# A nanobody against a cytidyltransferase-like domain

The starting design is a nanobody that lies against a cytidyltransferase-like domain-containing protein from a Candidatus Pacearchaeota archaeon, using mainly its framework and CDR2. All complexes here are computer models, and the binding outcomes are predicted from them, not measured.

Target: MLNSGINEIVGFTNGCFDVLHVGHLKLFQFIKENCDILIVGIDSDRRVKELKGDNRPVNCEKDRALMLESLVSVDRVYIFDSEDALTTLVKNVNPDLMVVGADYKDKRVIGSEHAKKLIFFEKINGYSTTKIMESASGG

Starting nanobody: QVQLVESGGGLVQAGGSLRLSCAASGITFIIAKMAWYRQDPGKQRALVARIFPIGIASYDDSVKGRFTISRDNAKNTVHLQMNSLKPEDTAVYYCNAEVTLSGRTYWGQGTQVTVSS

In silico complex, binder last:
Amino acid sequence: MLNSGINEIVGFTNGCFDVLHVGHLKLFQFIKENCDILIVGIDSDRRVKELKGDNRPVNCEKDRALMLESLVSVDRVYIFDSEDALTTLVKNVNPDLMVVGADYKDKRVIGSEHAKKLIFFEKINGYSTTKIMESASGG
Amino acid sequence: QVQLVESGGGLVQAGGSLRLSCAASGITFIIAKMAWYRQDPGKQRALVARIFPIGIASYDDSVKGRFTISRDNAKNTVHLQMNSLKPEDTAVYYCNAEVTLSGRTYWGQGTQVTVSS
């Protein structure tokens, strides 16, 4: 008798996700097509400044979280402020599917030891927060 | 028009095997979540196994290790390999497709599996 249930498939990705663009949306759609629940980790404002400089982020962590939570593909957003916090987040999520950008193909992916499957996603050329910021400043 | 056509059902002795097939048309198969459900006499349909576009699969606990779901994106087909069949696996088995972009779900007509003791 089939009454024992079926485990939900959990997807995970992390990033800054500052000024959203089509590349971000394509990433989230791809993950959500392959899971029941998509959880997204975002870097805190402090961590973004450490990684990308004092003029980032453009959008604060509360606004970035709200924007992501408003997307149909994204089920939950968590904020992390260190490599250890990210590792702990991935461990607690225990995702069946973790997806990161293809730029990390030959690099250490923080927390991936706690994911069952890791996939590298090819970015769509021409979309980035940096390019959006350069266009808005006239140049 | 979406069509899901099951095949491969039949009568088999306990301990035997069957392979169910589902041919899909009229959908964008490569982004569809495919599944097998079954309906025991007098009961509601219950999920048996499912497989996502990239091949991640999950199973009802009662069929884990005995059943394997697979998909062939080139042929737009999904299969359910059923091994070590038990009389309690007797049911009508249905192919199901969920297309994530539209949110629509589709059902086949069903194929009978009967496992004799």

Numbering is sequential along each chain, without an antibody scheme. The binder's framework cradles the target's N-terminal loop, with R38, A46, V48 and D60 around target L2, and L47 on target I6. In CDR2, R50 forms a salt bridge with target D36, while F52, P53, I54 and I56 cover a patch formed by target I9, F30, N34, C35, L97 and K117. From CDR3, T100 touches target E33.

Each candidate is compared with the parent, the best design so far. Substitutions always refer to the binder.

## R50Y and I56T

With R50Y and I56T, predicted binding is reduced. Tyrosine still hydrogen-bonds to target D36 and the N7 backbone, but being neutral it cannot keep the salt bridge. The smaller, more polar threonine holds target I9 and lets go of L97 and K117. Either loss could be responsible, and the starting design remains the parent.

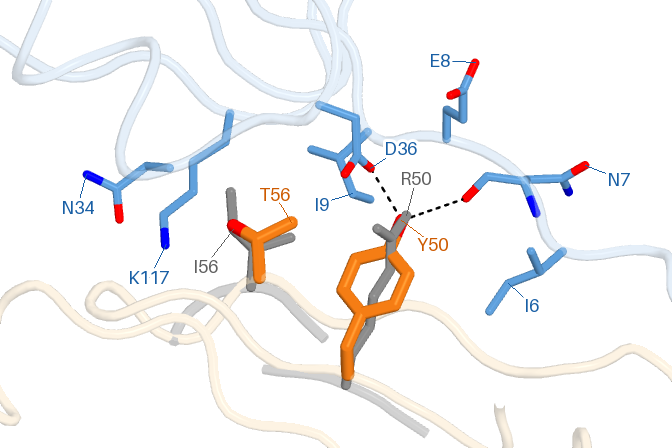
R50Y and I56T near target N7, I9, D36 and K117, with old side chains gray, new ones orange and target residues blue. Only one of the repeated predictions is pictured each time, with dashes for its possible hydrogen bonds; some don't hold up in repeat predictions, and the text doesn't count them.

## I31S and I54K

The pair I31S and I54K leaves predicted binding essentially unchanged. I31 only grazes target E33, so serine has little to lose. K54 keeps the packing on target F30 and N34, trades L97 for I119, and adds a backbone hydrogen bond to K117. Lysine's long hydrocarbon stem may stand in for isoleucine. Neither substitution is kept.

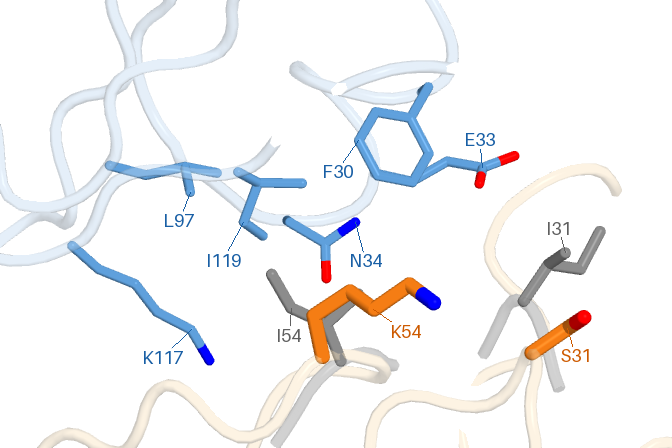
I54K and I31S with target F30, E33, N34, L97, K117 and I119.

## R50Y, I54T and I56D

Combining R50Y, I54T and I56D makes the modelled interaction much weaker. The candidate finds no reliable placement, so its contacts cannot be read. It removes the charge that pairs with target D36 and puts polar groups where isoleucines cover target I9, F30 and L97, plausibly too much at once. The parent stays.

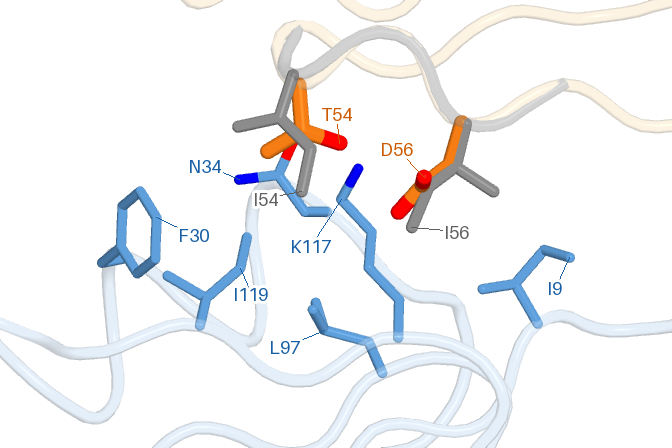
I54T and I56D, laid onto the parent's pose, beside target I9, F30, L97 and K117.

## V99H and T100K

Predicted binding is improved by V99H and T100K. Like threonine, K100 rests on target E33, but its length and positive charge also allow a salt bridge with D36. Neighbouring L101 gains packing on target K32 and E33. Position 99 makes no steady contact before or after, so lysine is the likelier contributor, though it is not tested alone. This candidate becomes the parent.

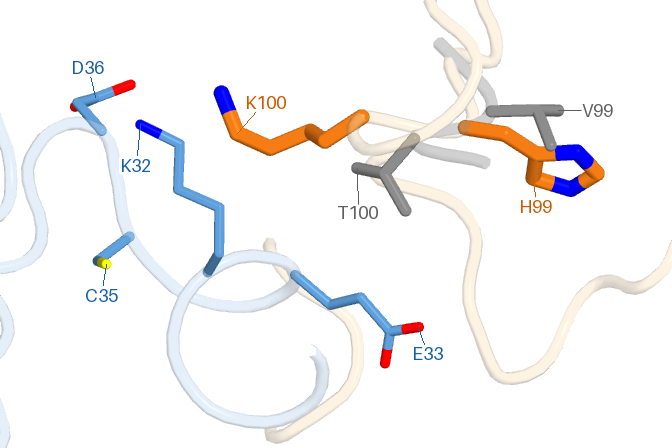
T100K and V99H near target K32, E33, C35 and D36.

## K100P and T105N

The predicted effect of K100P and T105N is strongly negative. Proline still touches target E33 but offers D36 no charge, and its ring may restrict the shape of CDR3. Binder L101 also loses contact with target Q29. Position 105 stays clear of the target in both forms. The candidate is dropped.

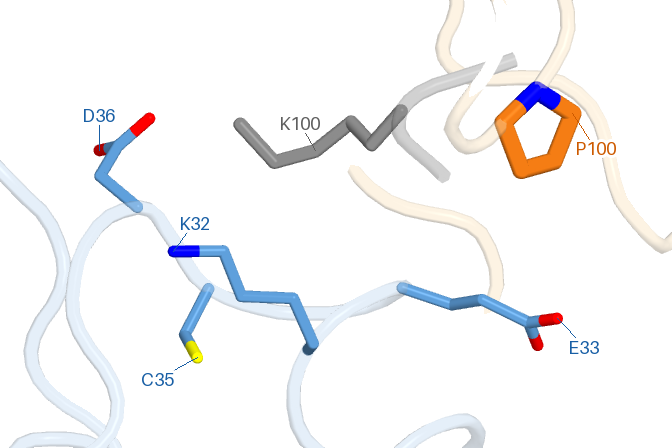
K100P beside target K32, E33, C35 and D36.

## F52W and I54V

With F52W and I54V, the modelled interaction gets much weaker. Tryptophan keeps phenylalanine's partners and spreads onto target E33 and D36, while the shorter valine exchanges target L97 for I119. These contacts do not readily explain so large a fall, although a bulky ring beside acidic groups might hinder their hydration. The parent is retained.

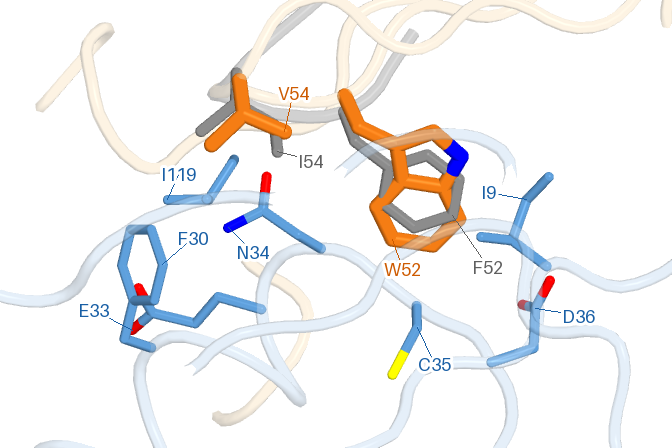
I54V and F52W among target I9, F30, E33, N34, D36 and I119.

## S58Y and K100R

S58Y with K100R sharply reduces predicted binding. Where serine only brushes the target, Y58 hydrogen-bonds to N7 and packs on I9. R100 keeps the salt bridge to target D36 and bonds to the C35 backbone, but sits near the like-charged K32. Meanwhile binder R38, A46 and D60 all leave target L2, suggesting that the local gains come at the expense of the overall fit. Neither change is adopted.

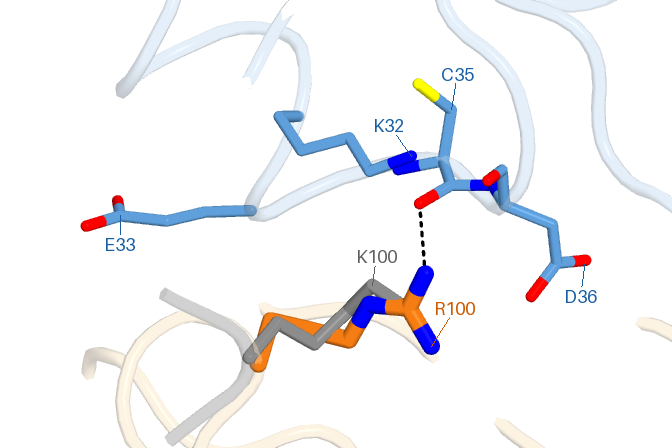
K100R near target K32, E33, C35 and D36.

## I54S and Y59M

For I54S and Y59M, the predicted effect is strongly negative. No dependable model of the complex emerges. Serine is probably too small and polar to replace isoleucine against target F30 and L97. Y59 makes only glancing contact with target G5 and I6, but may support the nanobody's own structure. The parent stands.

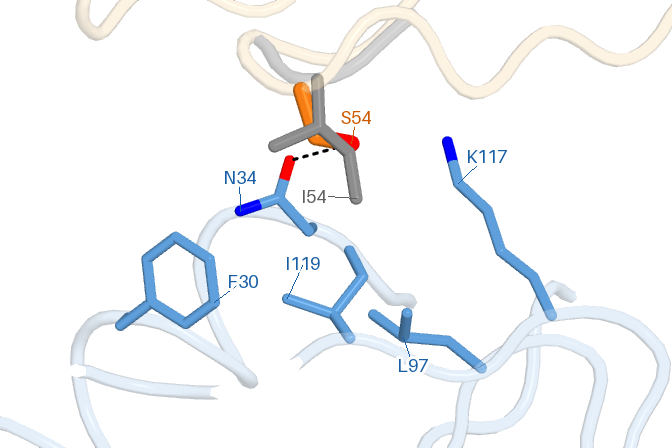
I54S with target F30, N34, L97, K117 and I119.

## R50T and I54Y

The modelled interaction becomes far weaker with R50T and I54Y. The short threonine loses arginine's links to target N7 and D36, although binder K33 now pairs with D36. Y54 stays on target F30 but moves from L97 toward K117 and I119. Much of the framework's hold on target L2 also goes, hinting at a shifted binder. The candidate is set aside.

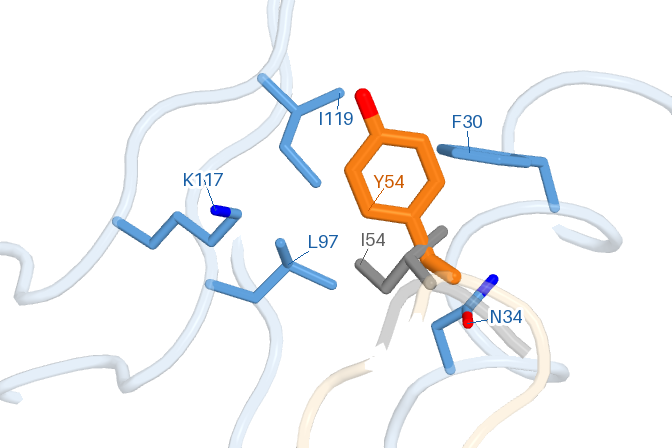
I54Y beside target F30, N34, L97, K117 and I119.

## S58A and K100T

Predicted binding is reduced by S58A and K100T. Alanine picks up packing on target I9, but threonine merely skims target K32 and E33 and loses the salt bridge to D36. Since H99 is still present, this supports lysine as the source of the earlier gain, with S58A as a complication. The parent keeps its place.

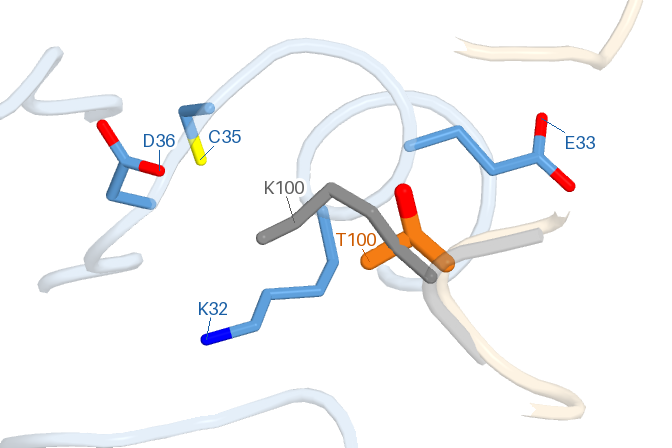
K100T near target K32, E33, C35 and D36.

## K100I, L101V and T105N

Together, K100I, L101V and T105N weaken the modelled interaction. Isoleucine preserves packing on target E33 without the salt bridge to D36. The shorter V101 loses leucine's contacts with target Q29, K32 and E33, and position 105 again touches nothing steadily. CDR3 thus gives up both charge pairing and packing, and none of these substitutions is kept.

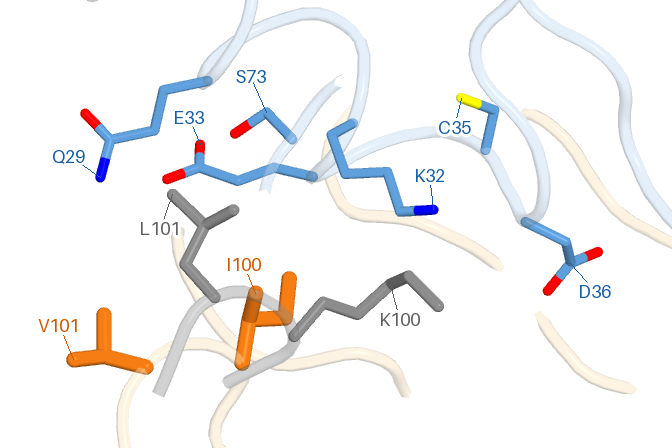
K100I and L101V facing target Q29, K32, E33 and D36.

## I31R and R50Y

The predicted effect of I31R and R50Y is positive. In this parent I31 packs on target E33, and arginine adds a salt bridge to that contact. Y50 gives up its predecessor's salt bridge but hydrogen-bonds to target D36 and packs on I6 and I9, while binder K33 steps in to pair with D36. The new charge at 31 is a plausible source of the gain, though the substitutions are not separated. Both pass into the new parent.

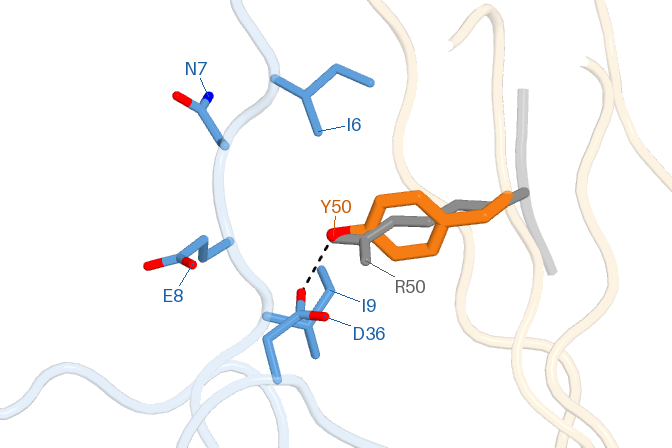
R50Y with target I6, N7, I9 and D36.

## R31K, F52L and A57E

With R31K, F52L and A57E, predicted binding is greatly reduced. Lysine keeps the salt bridge to target E33 but not the packing. Leucine holds target I9 and N34 while losing E33, C35 and D36, so the flat ring at 52 may cover this surface better. Position 57 remains at the fringe of target I9, now with a negative charge. The parent is unchanged.

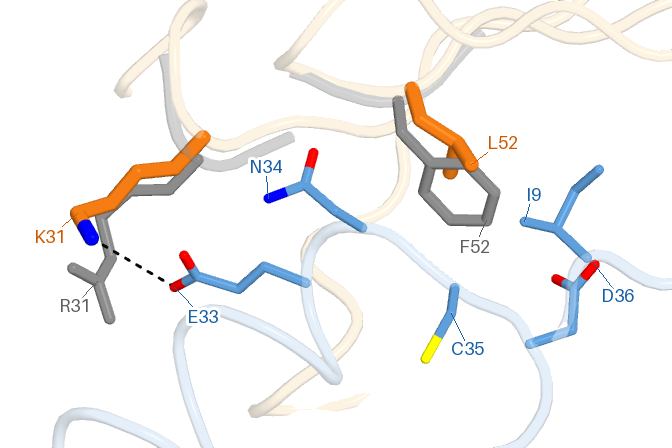
F52L and R31K near target I9, E33, N34, C35 and D36.

## A32F, Y50R and L101V

The modelled interaction gets stronger with A32F, Y50R and L101V. R50 restores its salt bridge to target D36, in place of binder K33, and its hydrogen bond to the N7 backbone. V101 leaves target E33 but, unlike in its earlier appearance, holds Q29 and K32. Binder H99 now packs on target E33 and hydrogen-bonds to it. Position 32 has no steady target contact either way, so any effect of phenylalanine is probably indirect. All three carry forward, with their shares unresolved.

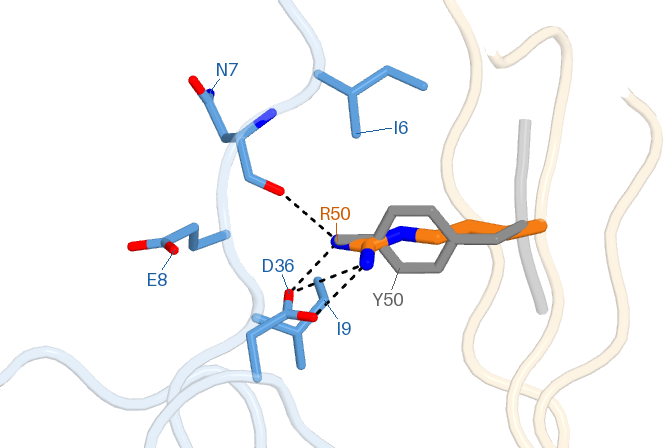
Y50R beside target I6, N7, I9 and D36.

## R50Y and P53H

R50Y paired with P53H has a negative predicted effect. Tyrosine again replaces the salt bridge to target D36 with a hydrogen bond, and binder K33 again takes up the pairing. H53 exchanges proline's packing on target N34 for a backbone hydrogen bond, and may loosen CDR2. Binder K100 also slips off target E33. The parent stays.

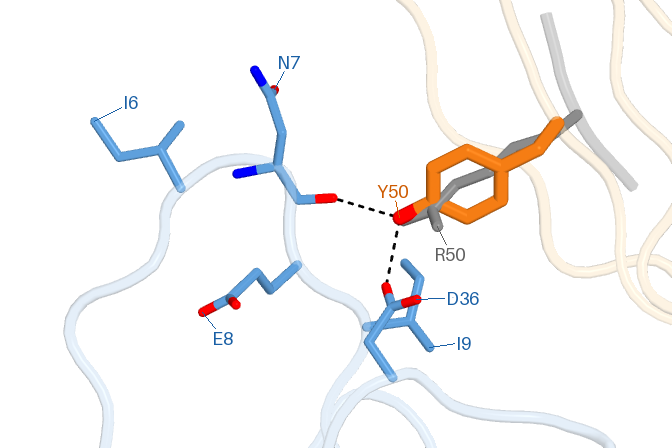
R50Y near target I6, N7, I9 and D36.

## R31I and E98F

Predicted binding is much reduced by R31I and E98F. Isoleucine loses both the packing and the salt bridge with target E33. Position 98 has no steady target contact in either form, yet binder K100 abandons target E33 and D36 for the like-charged K32. Removing E98 may disturb CDR3, so the loss cannot be assigned to position 31 alone. Both substitutions are discarded.

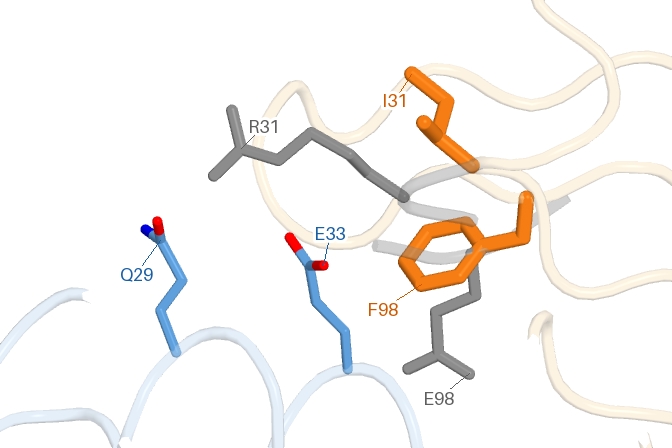
R31I and E98F with target Q29 and E33.

## The resulting design

The best design carries I31R, A32F, V99H, T100K and L101V, with arginine back at position 50. Its predicted binding is greatly improved over the start, and its interface is modelled with confidence.

Final nanobody: QVQLVESGGGLVQAGGSLRLSCAASGITFIRFKMAWYRQDPGKQRALVARIFPIGIASYDDSVKGRFTISRDNAKNTVHLQMNSLKPEDTAVYYCNAEHKVSGRTYWGQGTQVTVSS

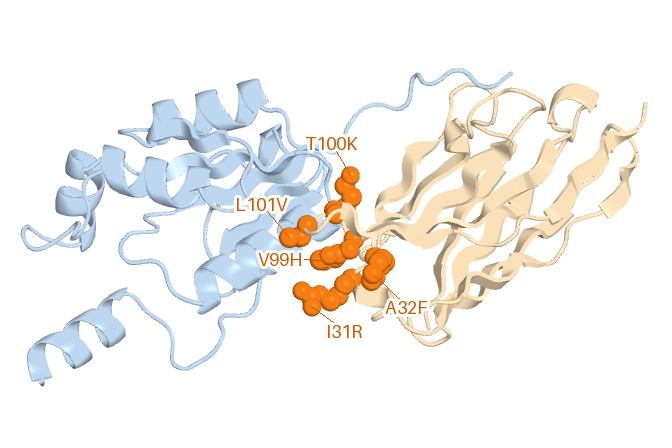
The whole final complex, with the target pale blue, the binder pale orange and side chains that differ from the start as orange spheres.

## What this target wants

The predictions favor positive charge facing the target's acidic pair: binder R31 for E33, and R50 and K100 for D36. Binder H99 adds a hydrogen bond to target E33, and an aliphatic residue at 101 covers target Q29 and K32. Tyrosine can serve at 50 in some settings, whereas every candidate replacing K100 fares worse, even with arginine.

Beside these charges, the models favor a well-fitted nonpolar CDR2, with F52 and P53 over target N34, I54 on target F30 and L97, and I56 on target I9. Lysine appears tolerable at 54, but candidates with shorter or aromatic residues there do poorly, as do those with tryptophan or leucine at 52.

The predictions argue against small polar residues on this patch, uncharged residues at 100, and changes that pull the framework off target L2. Because substitutions always come in combination, each positional preference remains an inference.